# Antibody Fv substitutions against a CENP-V/GFA domain-containing protein

The target is a bacterial CENP-V/GFA domain-containing protein.

Target sequence: MPKARSGGCQCGRIRFRAESLRDNSHVCHCRMCQKATGNFFAALVGVPYTDFQWTRGTPAEFNSSEKARRGFCRDCGTPLYYRHEDNQHISMSIGAFDDPASIPLNFQLGMEGRLPQMDQFEVLDDFGSTEDDMPEEAARIRASNNQHPDQDTEDWTPKA

Starting Fv, numbered sequentially along each chain: VH: EVQLVQSGAEVKKPGASVKVSCKASGYTFASYTMHWVRQAPGQGLEWIGYIFPLLDKTTYRRKFQGRVTMTADTSTSTVYMELSSLRSEDTAVYYCARVIEGVFDLGLDYWGQGTLVTVSS VL: DVQVTQSPSSLSASVGDRVTITCRSSQSVSFHMDLSTLSWYLHKPGKAPQLLIYEISRRLSGVPDRFSGSGSGTDFTLTISSLQPEDFATYYCQQAYSGEYTFGQGTKVEIK

Co-folded model of the target and the binder:
Amino acid sequence: MPKARSGGCQCGRIRFRAESLRDNSHVCHCRMCQKATGNFFAALVGVPYTDFQWTRGTPAEFNSSEKARRGFCRDCGTPLYYRHEDNQHISMSIGAFDDPASIPLNFQLGMEGRLPQMDQFEVLDDFGSTEDDMPEEAARIRASNNQHPDQDTEDWTPKA
Amino acid sequence: EVQLVQSGAEVKKPGASVKVSCKASGYTFASYTMHWVRQAPGQGLEWIGYIFPLLDKTTYRRKFQGRVTMTADTSTSTVYMELSSLRSEDTAVYYCARVIEGVFDLGLDYWGQGTLVTVSS
Amino acid sequence: DVQVTQSPSSLSASVGDRVTITCRSSQSVSFHMDLSTLSWYLHKPGKAPQLLIYEISRRLSGVPDRFSGSGSGTDFTLTISSLQPEDFATYYCQQAYSGEYTFGQGTKVEIK
């Protein structure tokens, strides 16, 4: 029984459903992916179009090149997907899924753009967990933020 | 089991048109891009273009622009390729072929049996 | 326009020989952004072409492990480690680039 997955943007105005995933979850280090996500890399997984559905709202889309398209939430900025017009699938940002930890990575590419900071993760000073070190502050953040829950909702509106 | 079954051989005169069909079975028809490739006698394989039925998207190799039209009928799971203004150099075996569901969706994993189109005066 | 050139155009070999076919493209192959890839096909007279290798080095399910693909950039190789009687055929490399497909001219492999 394939496990359907859900996700969306931070503000909850855009949500999606994926009935299956391709075996192509990956990190792309290229400069375009860095700019598109505002991050060191993009983490992406393909969803066949027939298994993919926008369940709330419609993303904005940027024509990144002749055939490349990148979708995002125009309200909160979350980068949601990459697609190539010749592909049979849409590539969703792994971080946009409600349970991103359930999606293991299979490979990486765009290695010409790989930043040297990637070698630092294992040796950075670890300043710990807000939940463990500052539980009252973590609770205040949960009570006041405008992040959509990690599950589908019927009626959800960000706080003003 | 994936199968692509093409229409029978055609003999045409220069200036005419031909419409070749490719009926698909054994998979979700609309989800896969279908390509057309031909081979003229004594020549290699030559790509013509593709259609993606789900999005109704077509792309044609530049040399065929204006002479080729590809359509799909999802109710019959059939793709059609029509080539007009036929010339003797269009004599070839025409193949339909499906794009693999791979990491990058770019190989052609299943092919039809081929349709011979002969253009002679 | 992408140009794909195979070498050699033909060859003769005995059963058991190691056979190497090369493919050179005018356009570098990169998986980046689904831009391009390279595949290998086998084609026998009177039959439809068969995909052997896609994404440079991935064997299609059911293809014997004596077939392998390798390469990067503009230069690619199909290797048959121990040629079998059923392997005489014409072999094609094919680059996909920005949604357009280009086949090499073919390499005919004849068994002595």
């Amino acid at each position: 029984m394939p496990k359907a997955r859900s996700g969306g943007c931070q503000c909850g105005r855009i949500r999606f459903r994926a009935e299956s995933l391709r075996d192509n979850s990956h990190v792309c280090h290229c400069r375009m992916c860095q700019k598109a996500t505002g991050n060191f890399f993009a983490a992406l997984v393909g969803v066949p179009y027939t298994d993919f559905q926008w369940t709330r709202g419609t993303p904005a889309e940027f024509n990144s090149s002749e055939k490349a398209r990148r979708g995002f939430c125009r309200d909160c900025g979350t980068p949601l997907y990459y697609r190539h017009e010749d592909n049979q699938h849409i590539s969703m940002s792994i971080g946009a899924f409600d349970d991103p930890a359930s999606i293991p990575l299979n490979f990486q590419l765009g290695m010409e753009g790989r930043l040297p900071q990637m070698d630092q993760f294992e040796v950075l000073d670890d300043f710990g967990s807000t939940e463990d070190d500052m539980p009252e502050e973590a609770a205040r953040i949960r009570a006041s933020n405008n992040q959509h829950p990690d599950q589908d909702t019927e009626d959800w509106t960000p706080k003003a | 089991e994936v199968q692509l079954v093409q229409s029978g051989a055609e003999v045409k005169k220069p200036g005419a048109s031909v419409k070749v069909s490719c009926k698909a079975s054994g998979y979700t028809f609309a989800s896969y891009t279908m390509h057309w490739v031909r081979q003229a006698p004594g020549q290699g394989l030559e790509w013509i273009g593709y259609i993606f039925p789900l999005l109704d998207k077509t792309t044609y190799r530049r040399k065929f622009q204006g002479r080729v039209t590809m359509t799909a009928d999802t109710s019959t799971s059939t793709v059609y390729m029509e080539l007009s203004s036929l010339r003797s150099e269009d004599t070839a075996v025409y193949y339909c072929a499906r794009v693999i569901e791979g990491v990058f969706d770019l190989g052609l994993d299943y092919w039809g049996q081929g349709t011979l189109v002969t253009v002679s005066s | 326009d992408v140009q794909v050139t195979q070498s050699p155009s033909s060859l003769s070999a005995s059963v058991g020989d190691r056979v190497t076919i090369t493919c050179r493209s005018s356009q570098s192959v990169s998986f980046h952004m689904d831009l391009s890839t390279l595949s290998w096909y086998l084609h026998k007279p009177g039959k439809a072409p068969q995909l052997l290798i896609y994404e440079i080095s991935r064997r299609l399910s059911g293809v014997p492990d004596r077939f392998s693909g390798s390469g990067s950039g503009t230069d690619f190789t199909l290797t048959i480690s121990s040629l079998q009687p059923e392997d005489f055929a014409t072999y094609y490399c094919q680059q996909a680039y920005s949604g357009e497909y280009t086949f090499g001219q073919g390499t005919k492999v004849e068994i002595k």

The structures are predicted, and each binding outcome is computed from them rather than measured.

## 1. Light-chain D34A

Under light-chain D34A, predicted affinity hardly moves, so the starting design remains the running best. In CDR-L1, the aspartate rests against target N87 and hydrogen-bonds to it, while alanine finds no steady partner. The backbone hydrogen bond from light-chain S98 to target K67 also disappears, suggesting that neither contact is essential here.

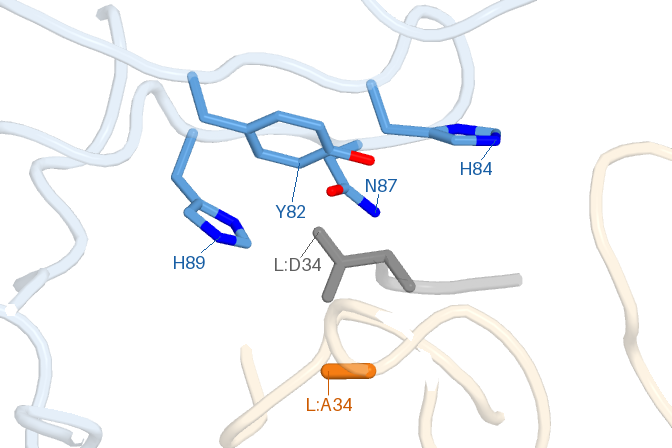
Light-chain D34A is shown near target Y82, H84, N87 and H89, with the old side chain gray, the new one orange and target residues blue. In every panel, a dashed line is a polar contact in that particular model; the text follows the consensus of the predictions, so the two can differ.

## 2. Heavy-chain V103P

Predicted affinity for the heavy-chain V103P variant stays about the same, and valine is retained. Proline preserves this CDR-H3 position's backbone hydrogen bond to target N24 but gives up valine's packing against N24 and F107. The backbone may matter more here than the side chain.

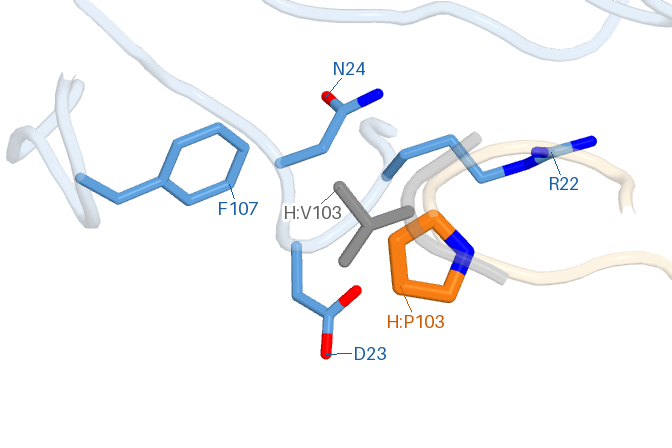
Heavy-chain V103P is shown with target R22, D23, N24 and F107.

## 3. Heavy-chain G102E

The computed binding outcome for heavy-chain G102E, compared with the running best, is a large loss. This CDR-H3 glycine hydrogen-bonds through its backbone to target R22, and the variant cannot be placed reliably on the target. Glycine allows backbone angles that other residues resist, so the loop may depend on it.

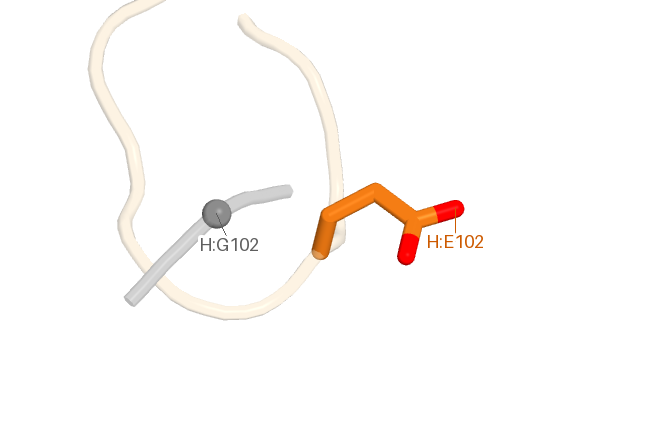
Heavy-chain G102E is shown with no target residue close enough to draw.

## 4. Heavy-chain F104T

Heavy-chain F104T gives roughly unchanged predicted affinity and is not carried forward. The CDR-H3 phenylalanine lies against target F107 and L109, whereas threonine only grazes target N87. Light-chain Y101 gains a hydrogen bond to target D86, and light-chain S98 loses its bond to target K67. The new bond may help offset the lost hydrophobic packing.

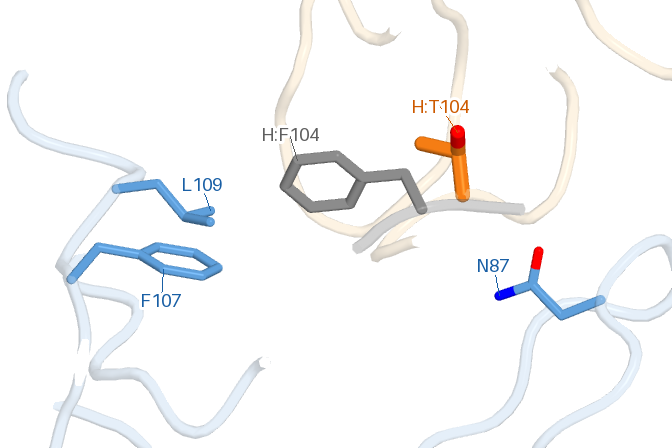
Heavy-chain F104T is shown with target N87, F107 and L109.

## 5. Heavy-chain L55E and light-chain F31L

According to the prediction, the design with heavy-chain L55E and light-chain F31L binds far worse than the running best. Beforehand, the CDR-H2 leucine sits against target Y49 and the CDR-L1 phenylalanine brushes target L109. Afterward, no dependable binding arrangement emerges. Replacing a hydrophobic contact with a charge could be costly, but neither substitution is tested alone.

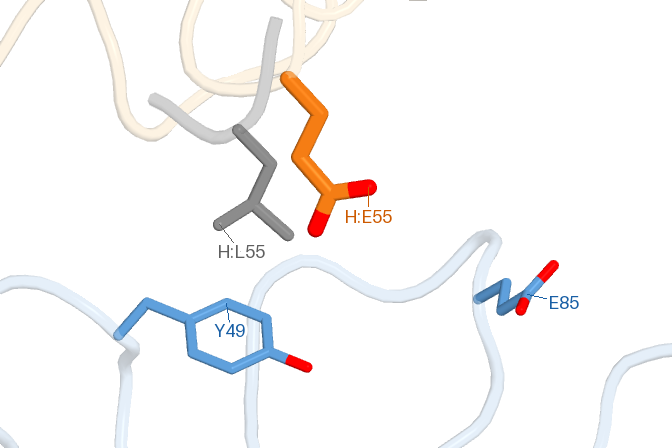
Heavy-chain L55E is shown with target Y49 and E85.

## 6. Heavy-chain Y50K

Under heavy-chain Y50K, modelled affinity moves sharply downward. The CDR-H2 tyrosine both packs against target D86 and hydrogen-bonds to it. Lysine might seem a natural partner for aspartate, yet the variant's placement is uncertain. An opposite charge apparently cannot replace the rigid ring and the hydroxyl it positions.

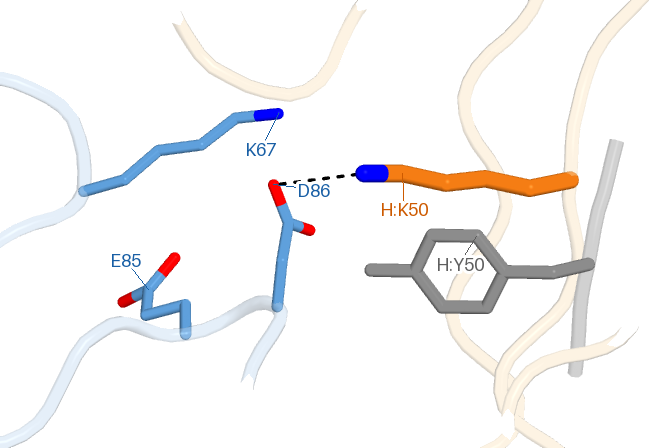
Heavy-chain Y50K is shown with target K67, E85 and D86.

## 7. Heavy-chain T59N

Predicted affinity for heavy-chain T59N stays roughly level, leaving the running best unchanged. The CDR-H2 threonine skims target D86, and asparagine makes similarly faint contact with D86 and K67, as expected at an interface's edge. Elsewhere, light-chain M33 gains packing against target C33 while heavy-chain F104 loses its packing against target L109.

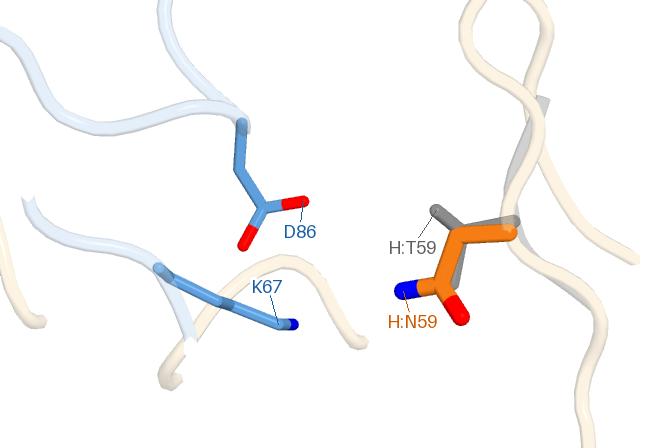
Heavy-chain T59N is shown with target K67 and D86.

## 8. Heavy-chain T33Y

For heavy-chain T33Y, the predicted binding outcome against the running best is a loss. The CDR-H1 threonine makes a backbone hydrogen bond to target Q88. A bulky tyrosine might obstruct that close approach, though the variant's structure is too uncertain to confirm this.

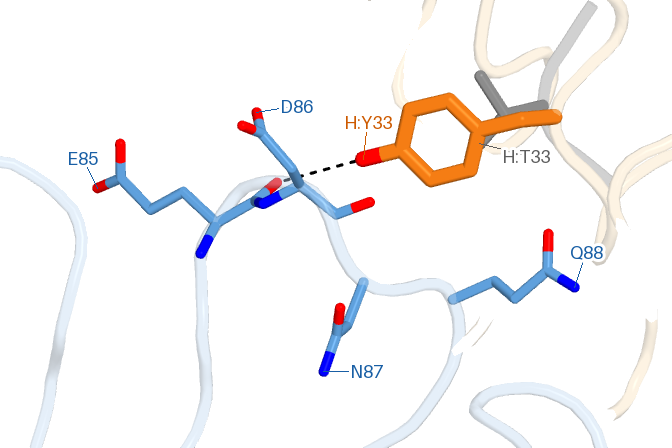
Heavy-chain T33Y is shown with target E85, D86, N87 and Q88.

## 9. Heavy-chain G102D and D105E

Combining heavy-chain G102D and D105E in CDR-H3 leads to a predicted affinity loss. In the running best, the glycine backbone bonds to target R22. Heavy-chain D105 forms a salt bridge with that arginine, packs against target Q88, and hydrogen-bonds to target H89 and the Q88 backbone. The variant has no trustworthy bound structure. Losing glycine may be enough, as design 3 suggests, so the effect of lengthening the aspartate remains unknown.

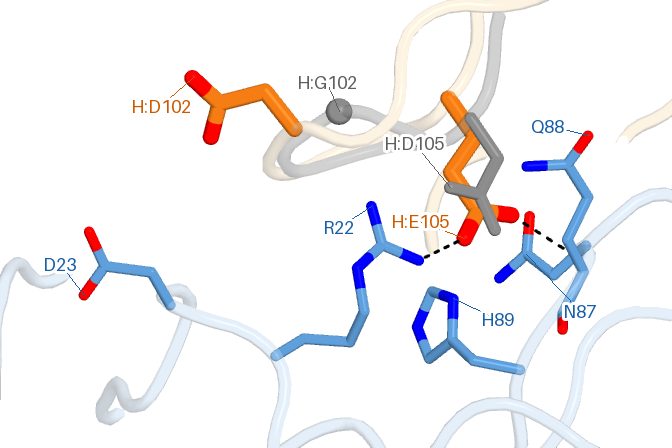
Heavy-chain G102D and D105E are shown with target R22, D23, N87, Q88 and H89.

## 10. Heavy-chain V99T

According to the prediction, heavy-chain V99T binds much like the running best, which keeps its valine. Both residues pack against target Q88 from CDR-H3. Their similar branched shapes probably matter more than their different polarity.

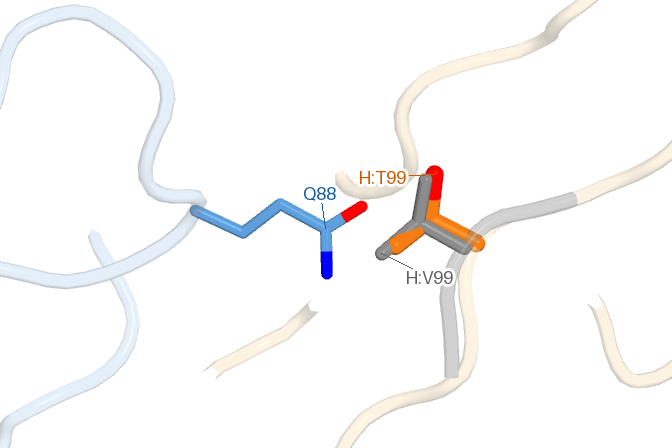
Heavy-chain V99T is shown with target Q88.

## 11. Heavy-chain I100V and F104V

Under heavy-chain I100V and F104V, expected affinity moves downward. In CDR-H3, the isoleucine only brushes target Q88, while the phenylalanine meets target F107 and L109. The valines' contacts cannot be assigned with confidence. Since design 4 tolerates losing the ring, that lost packing alone does not explain the result, and either substitution or their combination could be responsible.

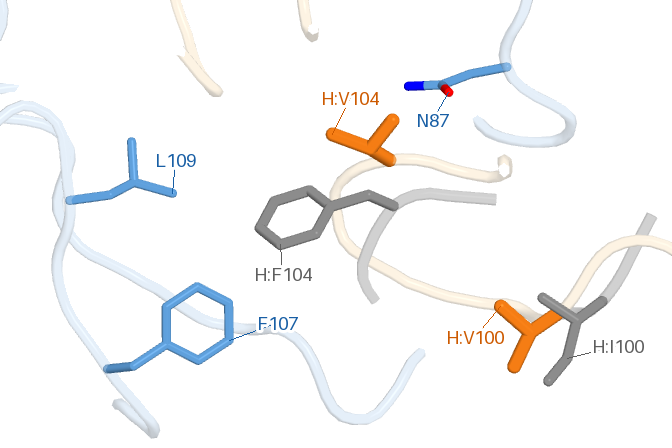
Heavy-chain I100V and F104V are shown with target N87, F107 and L109.

## 12. Light-chain M33E

Predicted affinity for light-chain M33E goes up, making this design the running best. The CDR-L1 methionine packs against target Y82 and makes a backbone hydrogen bond to it. Glutamate keeps that bond and packs instead against target M32, S64, S65 and A68, adding a hydrogen bond to S64 and a salt bridge with R70. A site offering both a hydroxyl and a positive charge plausibly suits a carboxylate better than methionine. Nearby, light-chain F31 settles against target L109, and light-chain D34 gains a hydrogen bond to target S65.

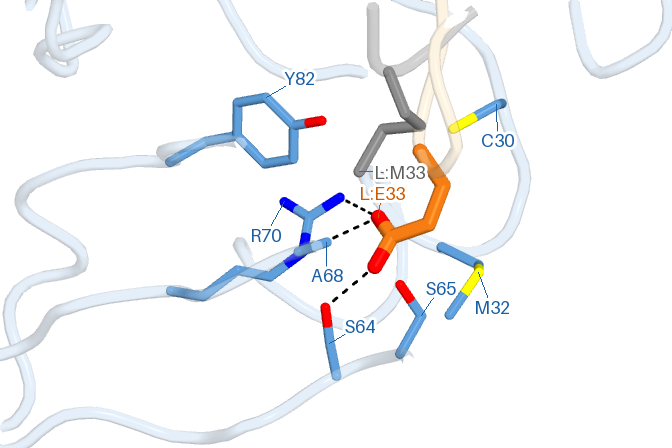
Light-chain M33E is shown with target C30, M32, S64, S65, A68, R70 and Y82.

## 13. Heavy-chain S31G

The computed binding outcome for heavy-chain S31G, added to the running best, is a gain, and the substitution is carried forward. The CDR-H1 serine rests against target T50, whereas glycine only grazes T50 and Q88. Light-chain F31 also loses its packing against target L109. These contacts do not explain the gain, although extra backbone freedom might.

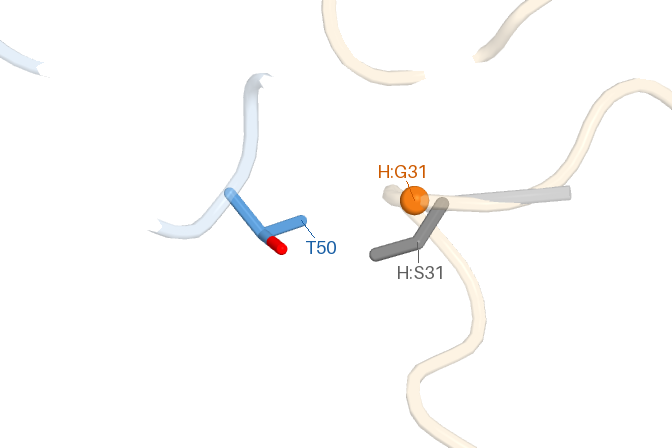
Heavy-chain S31G is shown with target T50.

## 14. Heavy-chain L55Y and E101W

Adding heavy-chain L55Y and E101W yields a predicted affinity gain, and both join the running best. In CDR-H2, tyrosine maintains leucine's contact with target Y49. In CDR-H3, tryptophan gives up glutamate's salt bridge to target R22 but still packs against it, and also reaches target P48 and Q88. Heavy-chain D105 gains a hydrogen bond to target Q88, light-chain H32 gains packing against target L109, and light-chain S98 loses a hydrogen bond to target E66. Broader aromatic packing may outweigh the lost charge pair, but neither substitution can be credited alone.

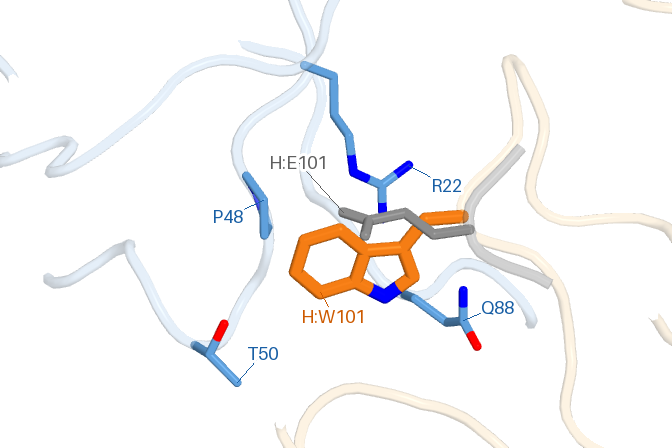
Heavy-chain E101W is shown with target R22, P48, T50 and Q88.

## The final design

The overall best design carries light-chain M33E and heavy-chain S31G, L55Y and E101W. It is predicted to bind far better than the start, with a confidently modelled interface.

Final sequence: VH: EVQLVQSGAEVKKPGASVKVSCKASGYTFAGYTMHWVRQAPGQGLEWIGYIFPLYDKTTYRRKFQGRVTMTADTSTSTVYMELSSLRSEDTAVYYCARVIWGVFDLGLDYWGQGTLVTVSS VL: DVQVTQSPSSLSASVGDRVTITCRSSQSVSFHEDLSTLSWYLHKPGKAPQLLIYEISRRLSGVPDRFSGSGSGTDFTLTISSLQPEDFATYYCQQAYSGEYTFGQGTKVEIK

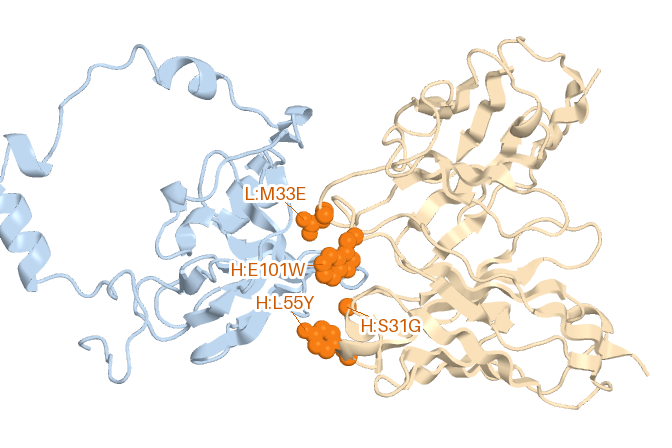
The final complex is shown with the target pale blue, the binder pale orange and side chains that differ from the start as orange spheres.

## What this target wants from a binder

The predictions favor a heavy chain anchored on target R22, D86 and Q88. It uses tyrosine at position 50, glycine at 102, a compact threonine at 33 and a small branched residue at 99. Heavy-chain D105 links several target residues, though its contribution is never isolated. Glycine at heavy-chain 31 is also favored, as is the pairing of heavy-chain Y55 and W101. At light-chain 33, the preference is for glutamate, which reaches target S64 and R70.

Heavy-chain 59, 103 and 104 and light-chain 34 each tolerate the single substitution tried. The predictions argue against glutamate at heavy-chain 102, lysine at heavy-chain 50 and tyrosine at heavy-chain 33. They also disfavor the heavy-chain pairs G102D with D105E and I100V with F104V, along with heavy-chain L55E combined with light-chain F31L.